# Fitting a nanobody to a Brevundimonas DUF2794 protein

The target is a DUF2794 domain-containing protein from Brevundimonas, possibly a single domain of it. The binder is a 112-residue nanobody.

Target sequence: MSMNPHETGPQIGPVFFDRRELDPILKVYGRMVAQGEWRDYAMAGHKDFAEFAVFRRTGDAPAYRIEKRPALQTRQGQWAVIGEGGQVLRRGRDLPQVLRVFDARRFQVVE

Starting nanobody: EVQLVESGGGLVQAGGSLRLSCVASGIGANTDGMAWYRQPPGNERDWVATIILKNIQYADSVKGRFTVSRDNAKNTLYLQMNSLEPEDTATYYCWDIFNDIWGQGTLVTVSS

Computed backbone of the complex, before any changes:
Amino acid sequence: MSMNPHETGPQIGPVFFDRRELDPILKVYGRMVAQGEWRDYAMAGHKDFAEFAVFRRTGDAPAYRIEKRPALQTRQGQWAVIGEGGQVLRRGRDLPQVLRVFDARRFQVVE
Amino acid sequence: EVQLVESGGGLVQAGGSLRLSCVASGIGANTDGMAWYRQPPGNERDWVATIILKNIQYADSVKGRFTVSRDNAKNTLYLQMNSLEPEDTATYYCWDIFNDIWGQGTLVTVSS
């Protein structure tokens, strides 16, 4: 790892999505927008996790949150999709696999 | 190779304003995923702000006083710093998160 200031210790900065992580997320987002399901998104970084929230309408509560928790990568996995009620719909180590929860949207949308 | 050059640092009185620039150049340069960090004298580097795609986030200590913006035509990231305090004294760095490239920094000194 390079000598980046943000990597020198705990509590230095928030968790981020990098480009390789954002690309598959944005691909799903674009497809869902094209299908009329989602209209907007927001991102936030926190000390222990990052989130990508998607909205059915601007100003509403998030319909889903895609969450990155790096500390969980060696356990159940750092990636999760969280439903509107706060329920974990899928968790895993492989982001593309976790995102497949949206592939079944048309007939088995999870709550 | 992407290179980042910060500029705009200098000496300013408390309560004053200063605008920093970070110019990205080279093959593949863009400002899609960028951050500002600062290193106060004798201390560790601290996160200041992040701009990734349309999303902007600030550290609590600068929220409401600092504003990040970009000019995509110039591949330039800006940090507008208002209501400066002596505690803002630091070397300010821009970071290209996606390419993992840092600038050399620009010094900001805020006198009381």
């Amino acid at each position: 790892m390079s000598m980046n200031p943000h990597e020198t210790g705990p509590q230095i900065g928030p968790v981020f999505f990098d480009r390789r992580e954002l690309d598959p997320i944005l691909k799903v987002y674009g497809r869902m927008v094209a299908q009329g399901e989602w209209r907007d998104y927001a991102m936030a970084g926190h000390k222990d996790f990052a989130e990508f929230a998607v909205f059915r309408r601007t100003g509403d509560a998030p319909a889903y949150r895609i969450e990155k928790r790096p500390a969980l990568q060696t356990r159940q996995g750092q990636w999760a999709v969280i439903g509107e009620g706060g329920q974990v719909l899928r968790r895993g180590r492989d982001l593309p696999q976790v995102l497949r929860v949206f592939d079944a949207r048309r007939f088995q949308v999870v709550e | 190779e992407v290179q980042l050059v910060e500029s705009g640092g200098g000496l300013v009185q408390a309560g004053g304003s200063l605008r920093l620039s970070c110019v990205a150049s080279g093959i593949g340069a863009n400002t899609d995923g960028m951050a500002w960090y600062r290193q106060p004298p004798g201390n560790e580097r601290d996160w200041v702000a992040t701009i990734i795609l349309k999303n902007i986030q600030y550290a609590d200590s600068v929220k409401g006083r600092f504003t990040v913006s970009r000019d995509n035509a110039k591949n330039t990231l800006y940090l507008q710093m208002n209501s400066l305090e002596p505690e803002d004294t630091a070397t300010y760095y821009c970071w290209d998160i996606f390419n993992d490239i840092w600038g050399q920094g620009t010094l900001v000194t805020v006198s009381s």

Residues are numbered sequentially along each chain, not by an antibody scheme. Every structure and outcome here comes from computer prediction, and nothing is measured at the bench.

The starting design leans heavily on CDR2. Its T50 and I52 rest on target F16, and L53 meets target L26. Its K54, N55 and Q57 hydrogen-bond to the backbone of the target strand running from D40 to G45, with K54 also forming a salt bridge to D40. In CDR3, W95 touches target H6 and F16, while F98 lies against target D18, R19 and L22, where a loop enters a helix. Framework W47 covers target G13 and P14.

## Round 1

The swaps are N to I at position 55 in CDR2 and W to Y at position 95 in CDR3. Predicted affinity decreases. Isoleucine cannot make a side-chain hydrogen bond to the backbone of target M43, and tyrosine offers target H6 and F16 a smaller ring. Either could matter, but the variant has no reliable pose to inspect.

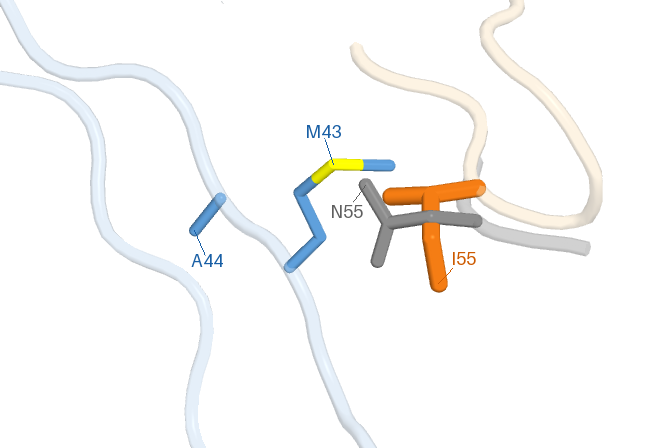
N to I at position 55 beside target M43 and A44, with the old side chain gray, the new one orange and target residues blue. Here and below, any dashes link polar atoms that lie close in one sampled model; the text goes by what most predictions agree on, which may be fewer bonds.

## Round 2

CDR2 takes I to V at position 52, N to D at 55 and Q to M at 57. The variant underperforms badly in silico. Its placement is uncertain, but valine shortens the reach toward target F16 and M43, and neither aspartate nor methionine keeps an amide to offer the target strand. Their effects cannot be separated.

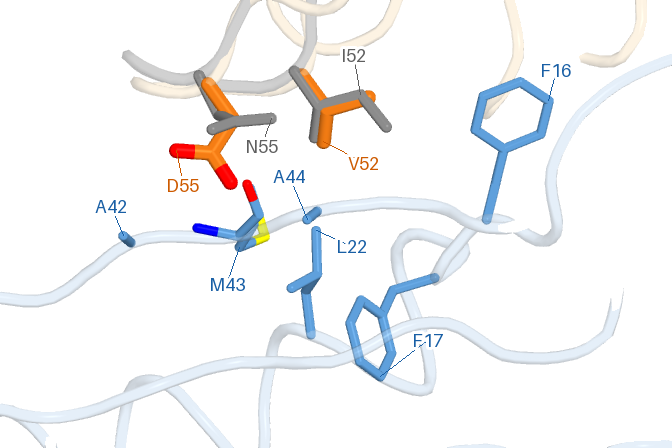
I to V at position 52 and N to D at 55, overlaid on the earlier pose near target F16 and M43.

## Round 3

A lone swap, F to L at position 98, lowers predicted affinity. The ring lay across target D18, R19 and L22, and the model no longer settles on a pose. Perhaps this version of the interface cannot spare the ring's surface.

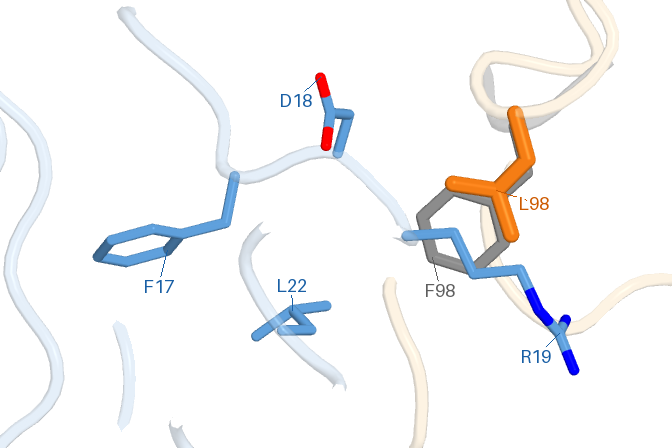
F to L at position 98, superposed on the earlier pose beside target D18, R19 and L22.

## Round 4

With L to V at position 53 and F to R at 98, predicted affinity falls sharply. No dependable complex emerges. Valine may fall short of target L26, and arginine would bring positive charge close to target R19.

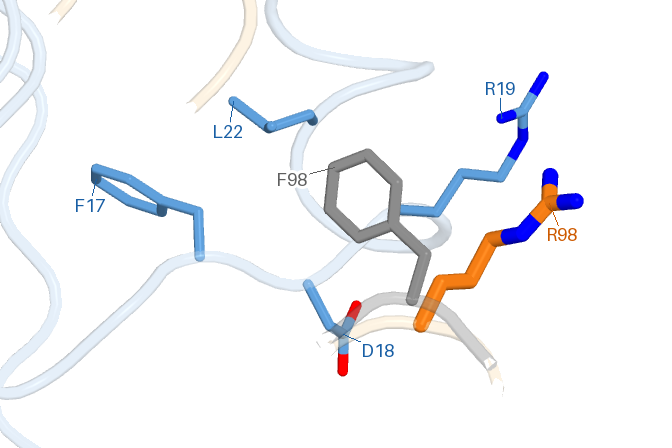
F to R at position 98, placed on the earlier pose near target D18, R19 and L22.

## Round 5

Here the swaps are G to A at position 33 in CDR1 and N to D at 99 in CDR3. The pair underperforms in silico, so the starting design remains the current lead. Neither original residue touches the target consistently and the new pose is uncertain, which leaves the result unexplained.

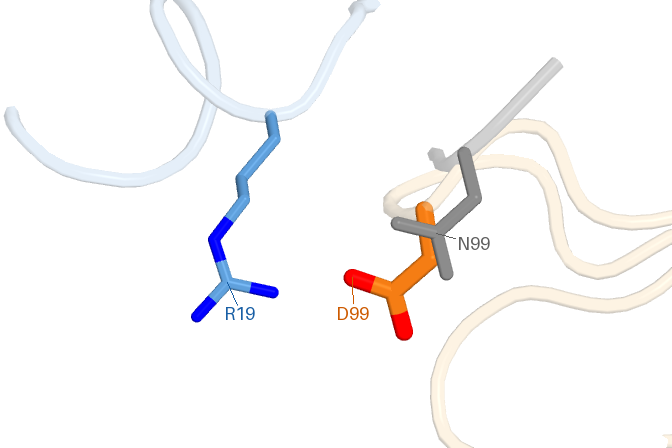
N to D at position 99, shown with target R19.

## Round 6

CDR2 receives I to Q at position 52 and N to F at 55. Predicted affinity increases, and this becomes the current lead.

Q52 gives up isoleucine's contact with target F16, stays against M43 and hydrogen-bonds to the backbone of target F17. F55 trades asparagine's hydrogen bond for packing along target Y41, A42 and M43, a broad surface that plausibly suits a flat ring. Elsewhere, binder Y37 bonds to the backbone of target I12 and binder L53 reaches target L22, while K54 loses its backbone bond to target Y41. Neither swap can take sole credit.

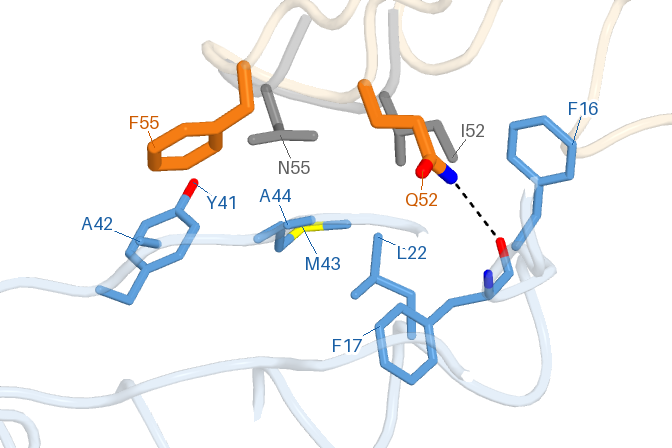
I to Q at position 52 and N to F at 55, with target F16, F17 and Y41 through A44.

## Round 7

F to L at position 98 is tried on the new lead. Predicted affinity is essentially unchanged, and F98 stays. Leucine keeps target D18 and R19 but lets go of L22. The contrast with round 3 suggests that the remodelled CDR2 makes the ring dispensable.

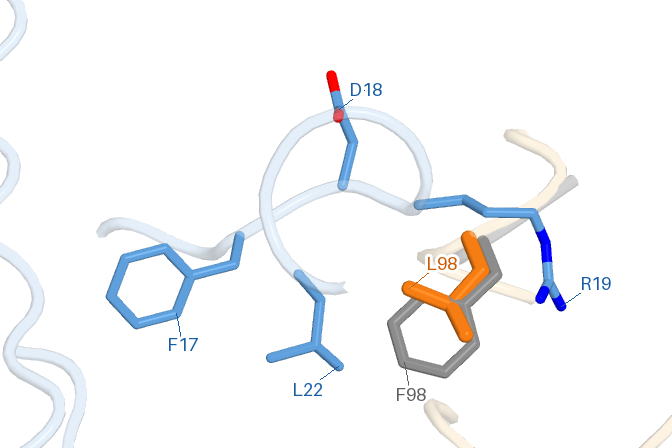
F to L at position 98 next to target D18, R19 and L22.

## Round 8

This round combines G to A at position 33, Q to I at 52 and D to N at 100. Predicted affinity drops steeply. Isoleucine cannot keep glutamine's bond to the backbone of target F17, and asparagine may alter D100's hydrogen bond to target H6. Without a trustworthy pose, both remain guesses.

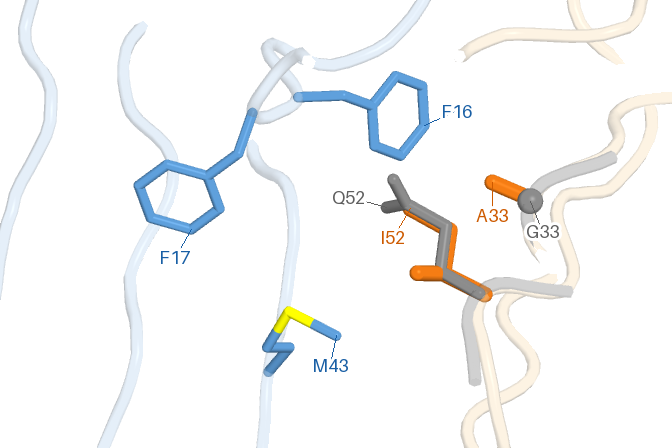
Q to I at position 52 and G to A at 33, with target F16, F17 and M43.

## Round 9

L to F at position 53 is paired with F to L at 98. Together they outperform the current lead in silico and are carried forward.

L53 touched target L22, L26 and Y41, whereas F53 lies against L22 and M43, linking helix and strand through hydrophobic side chains. Binder L98 meets target R19 and L22. Since the swap at 98 was neutral alone, the gain probably comes from F53 or from the pairing. It arrives even though binder Q52 loses target F17 and M43, and K54 leaves target Y41.

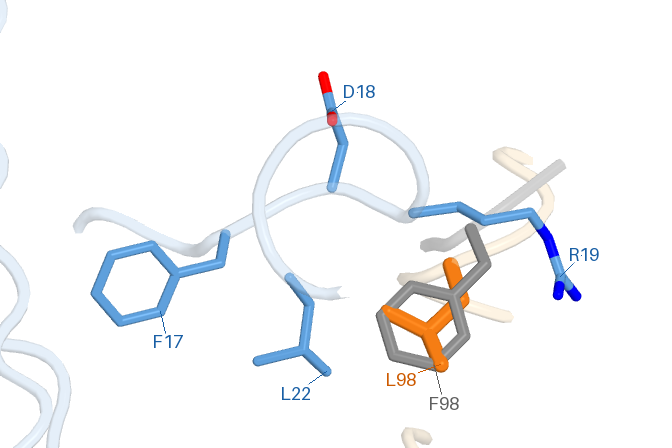
F to L at position 98, with target F17, D18, R19 and L22.

## Round 10

N to Y at position 99 brings a large decrease in predicted affinity. In the current lead, N99 hydrogen-bonds to target R19. Tyrosine merely rests against that arginine, and neighbouring binder L98 slips off target L22. A bulky ring seems a poor substitute for a compact polar partner.

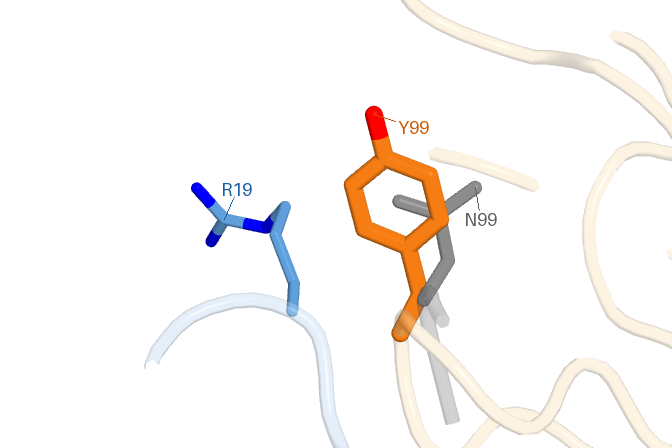
N to Y at position 99 beside target R19.

## Round 11

The swaps are Q to E at position 57 and L to M at 98. This variant underperforms in silico. E57 retains a hydrogen bond to the backbone of target G45 but stops packing on A44 and G45. M98 keeps target R19 and L22 and adds a main-chain bond to R19, while binder Q52 regains target M43. Looser packing at the strand may outweigh these gains, though neither swap is isolated.

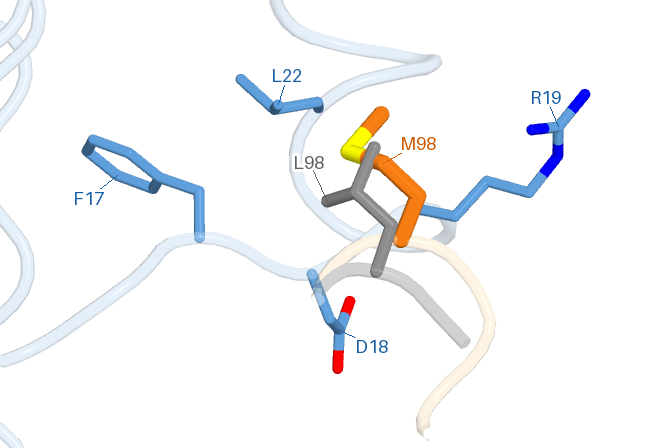
L to M at position 98 near target R19 and L22.

## Round 12

Next come F to M at position 53, F to Y at 55 and L to F at 98. Predicted affinity is far lower, and the pose becomes unreliable. All the side chains packing on target L22 and M43 change together, so the shared hydrophobic fit may be disturbed, with no single culprit identifiable.

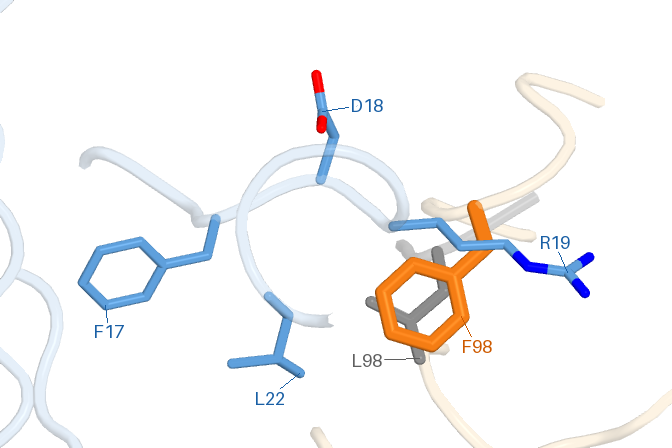
L to F at position 98, with target D18, R19 and L22.

## Round 13

N to D at position 99, on its own, raises predicted affinity and gives a new lead. The hydrogen bond to target R19 becomes a salt bridge with added packing, so charge complementarity is the likely reason. In round 5 this swap came with another, on a design whose position 99 had no steady hold on the target.

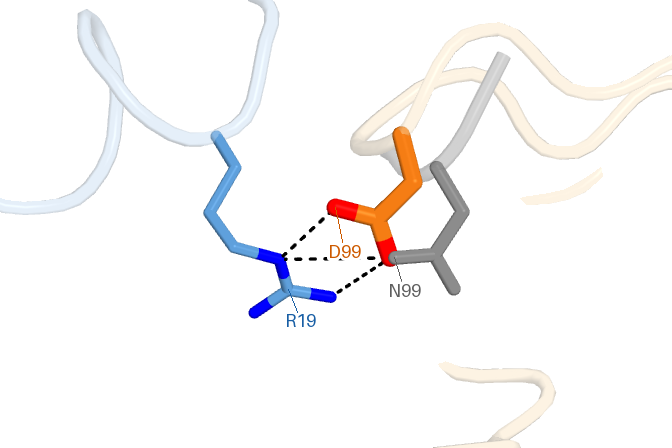
N to D at position 99 alongside target R19.

## Round 14

The swaps are G to A at position 33, W to F at 95 and D to N at 100. The trio outperforms the current lead in silico, and all are kept.

W95 lay on target F16, while the smaller F95 meets target P10, a reasonable partner for an aromatic face. A33 makes no consistent contact. N100 just grazes target D18, where D100 had no stable partner by this stage, and binder D99 loses its packing on R19. Removing negative charge near target D18 could help, but these contacts explain little. The swaps at 33 and 100 also appeared in round 8, so their value may depend on context.

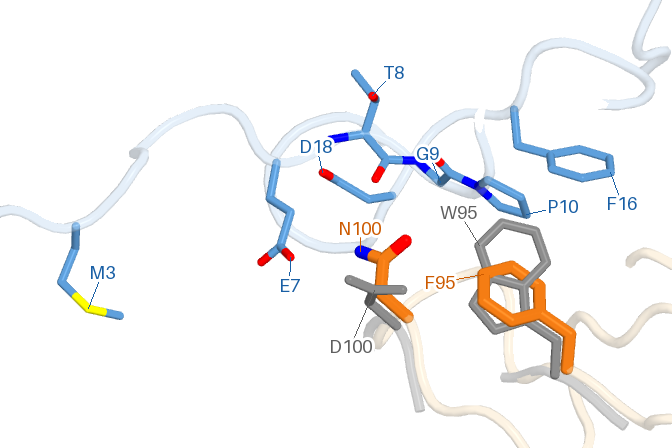
W to F at position 95 and D to N at 100, with target P10, F16 and D18.

## Round 15

CDR2 takes T to L at position 50 and Q to E at 52. Predicted affinity decreases markedly. Both original residues rest on target F16. L50 still does, but E52 only brushes target F16, F17 and M43, and binder Q57 loses target A44. A charge in this hydrophobic patch could be costly, as could crowding by leucine.

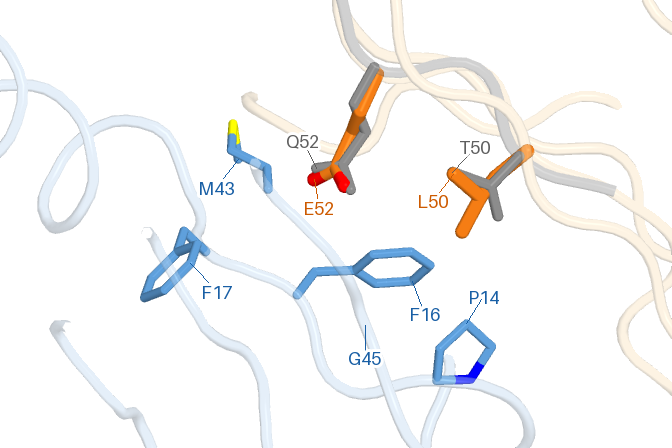
Q to E at position 52 and T to L at 50, near target F16, F17 and M43.

## Round 16

With L to F at position 98 and N to D at 100, the variant underperforms heavily in silico. F98 keeps target D18 and R19 and adds L22, but the main-chain bond that L98 now makes to R19 disappears. D100 leaves target D18 for a hydrogen bond to target N4. The lost bond or restored charge may be responsible.

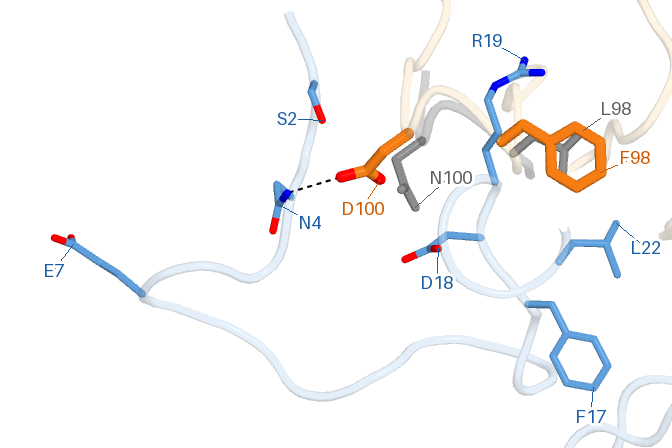
L to F at position 98 and N to D at 100, with target N4, D18, R19 and L22.

## What this target wants

The round 14 design is the best overall, with a confidently modelled interface and predicted affinity far above the start. It carries A33, Q52, F53, F55, F95, L98, D99 and N100.

Final nanobody: EVQLVESGGGLVQAGGSLRLSCVASGIGANTDAMAWYRQPPGNERDWVATIQFKFIQYADSVKGRFTVSRDNAKNTLYLQMNSLEPEDTATYYCFDILDNIWGQGTLVTVSS

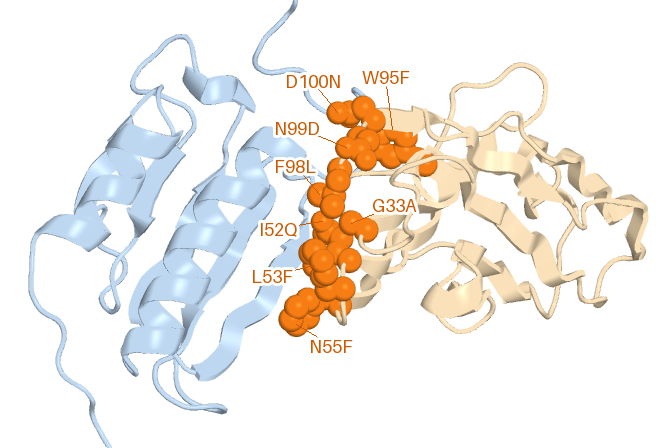
The final complex, with the target pale blue, the binder pale orange and side chains that differ from the start as orange spheres.

The predictions favor aromatic CDR2 residues on the target's helix and strand, with F53 against L22 and M43 and F55 along Y41 to M43. Uncharged T50 and Q52, joined by I97, cover target F16, and Q57 holds target A44 and G45. Binder F95 and W102 meet target P10, while framework Y37, R45 and W47 cover target I12 to P14.

Charge is favored where it has a partner. Binder D99 pairs with target R19, the clearest gain from a single swap, and K54, never varied, pairs with target D40. Leucine suits binder position 98 once CDR2 is remodelled.

The predictions argue against tyrosine at binder position 99. More tentatively, since these came with other swaps, they disfavor acidic residues at 52, 55 and 57, arginine at 98, and restoring phenylalanine at 98 once F53 is in place.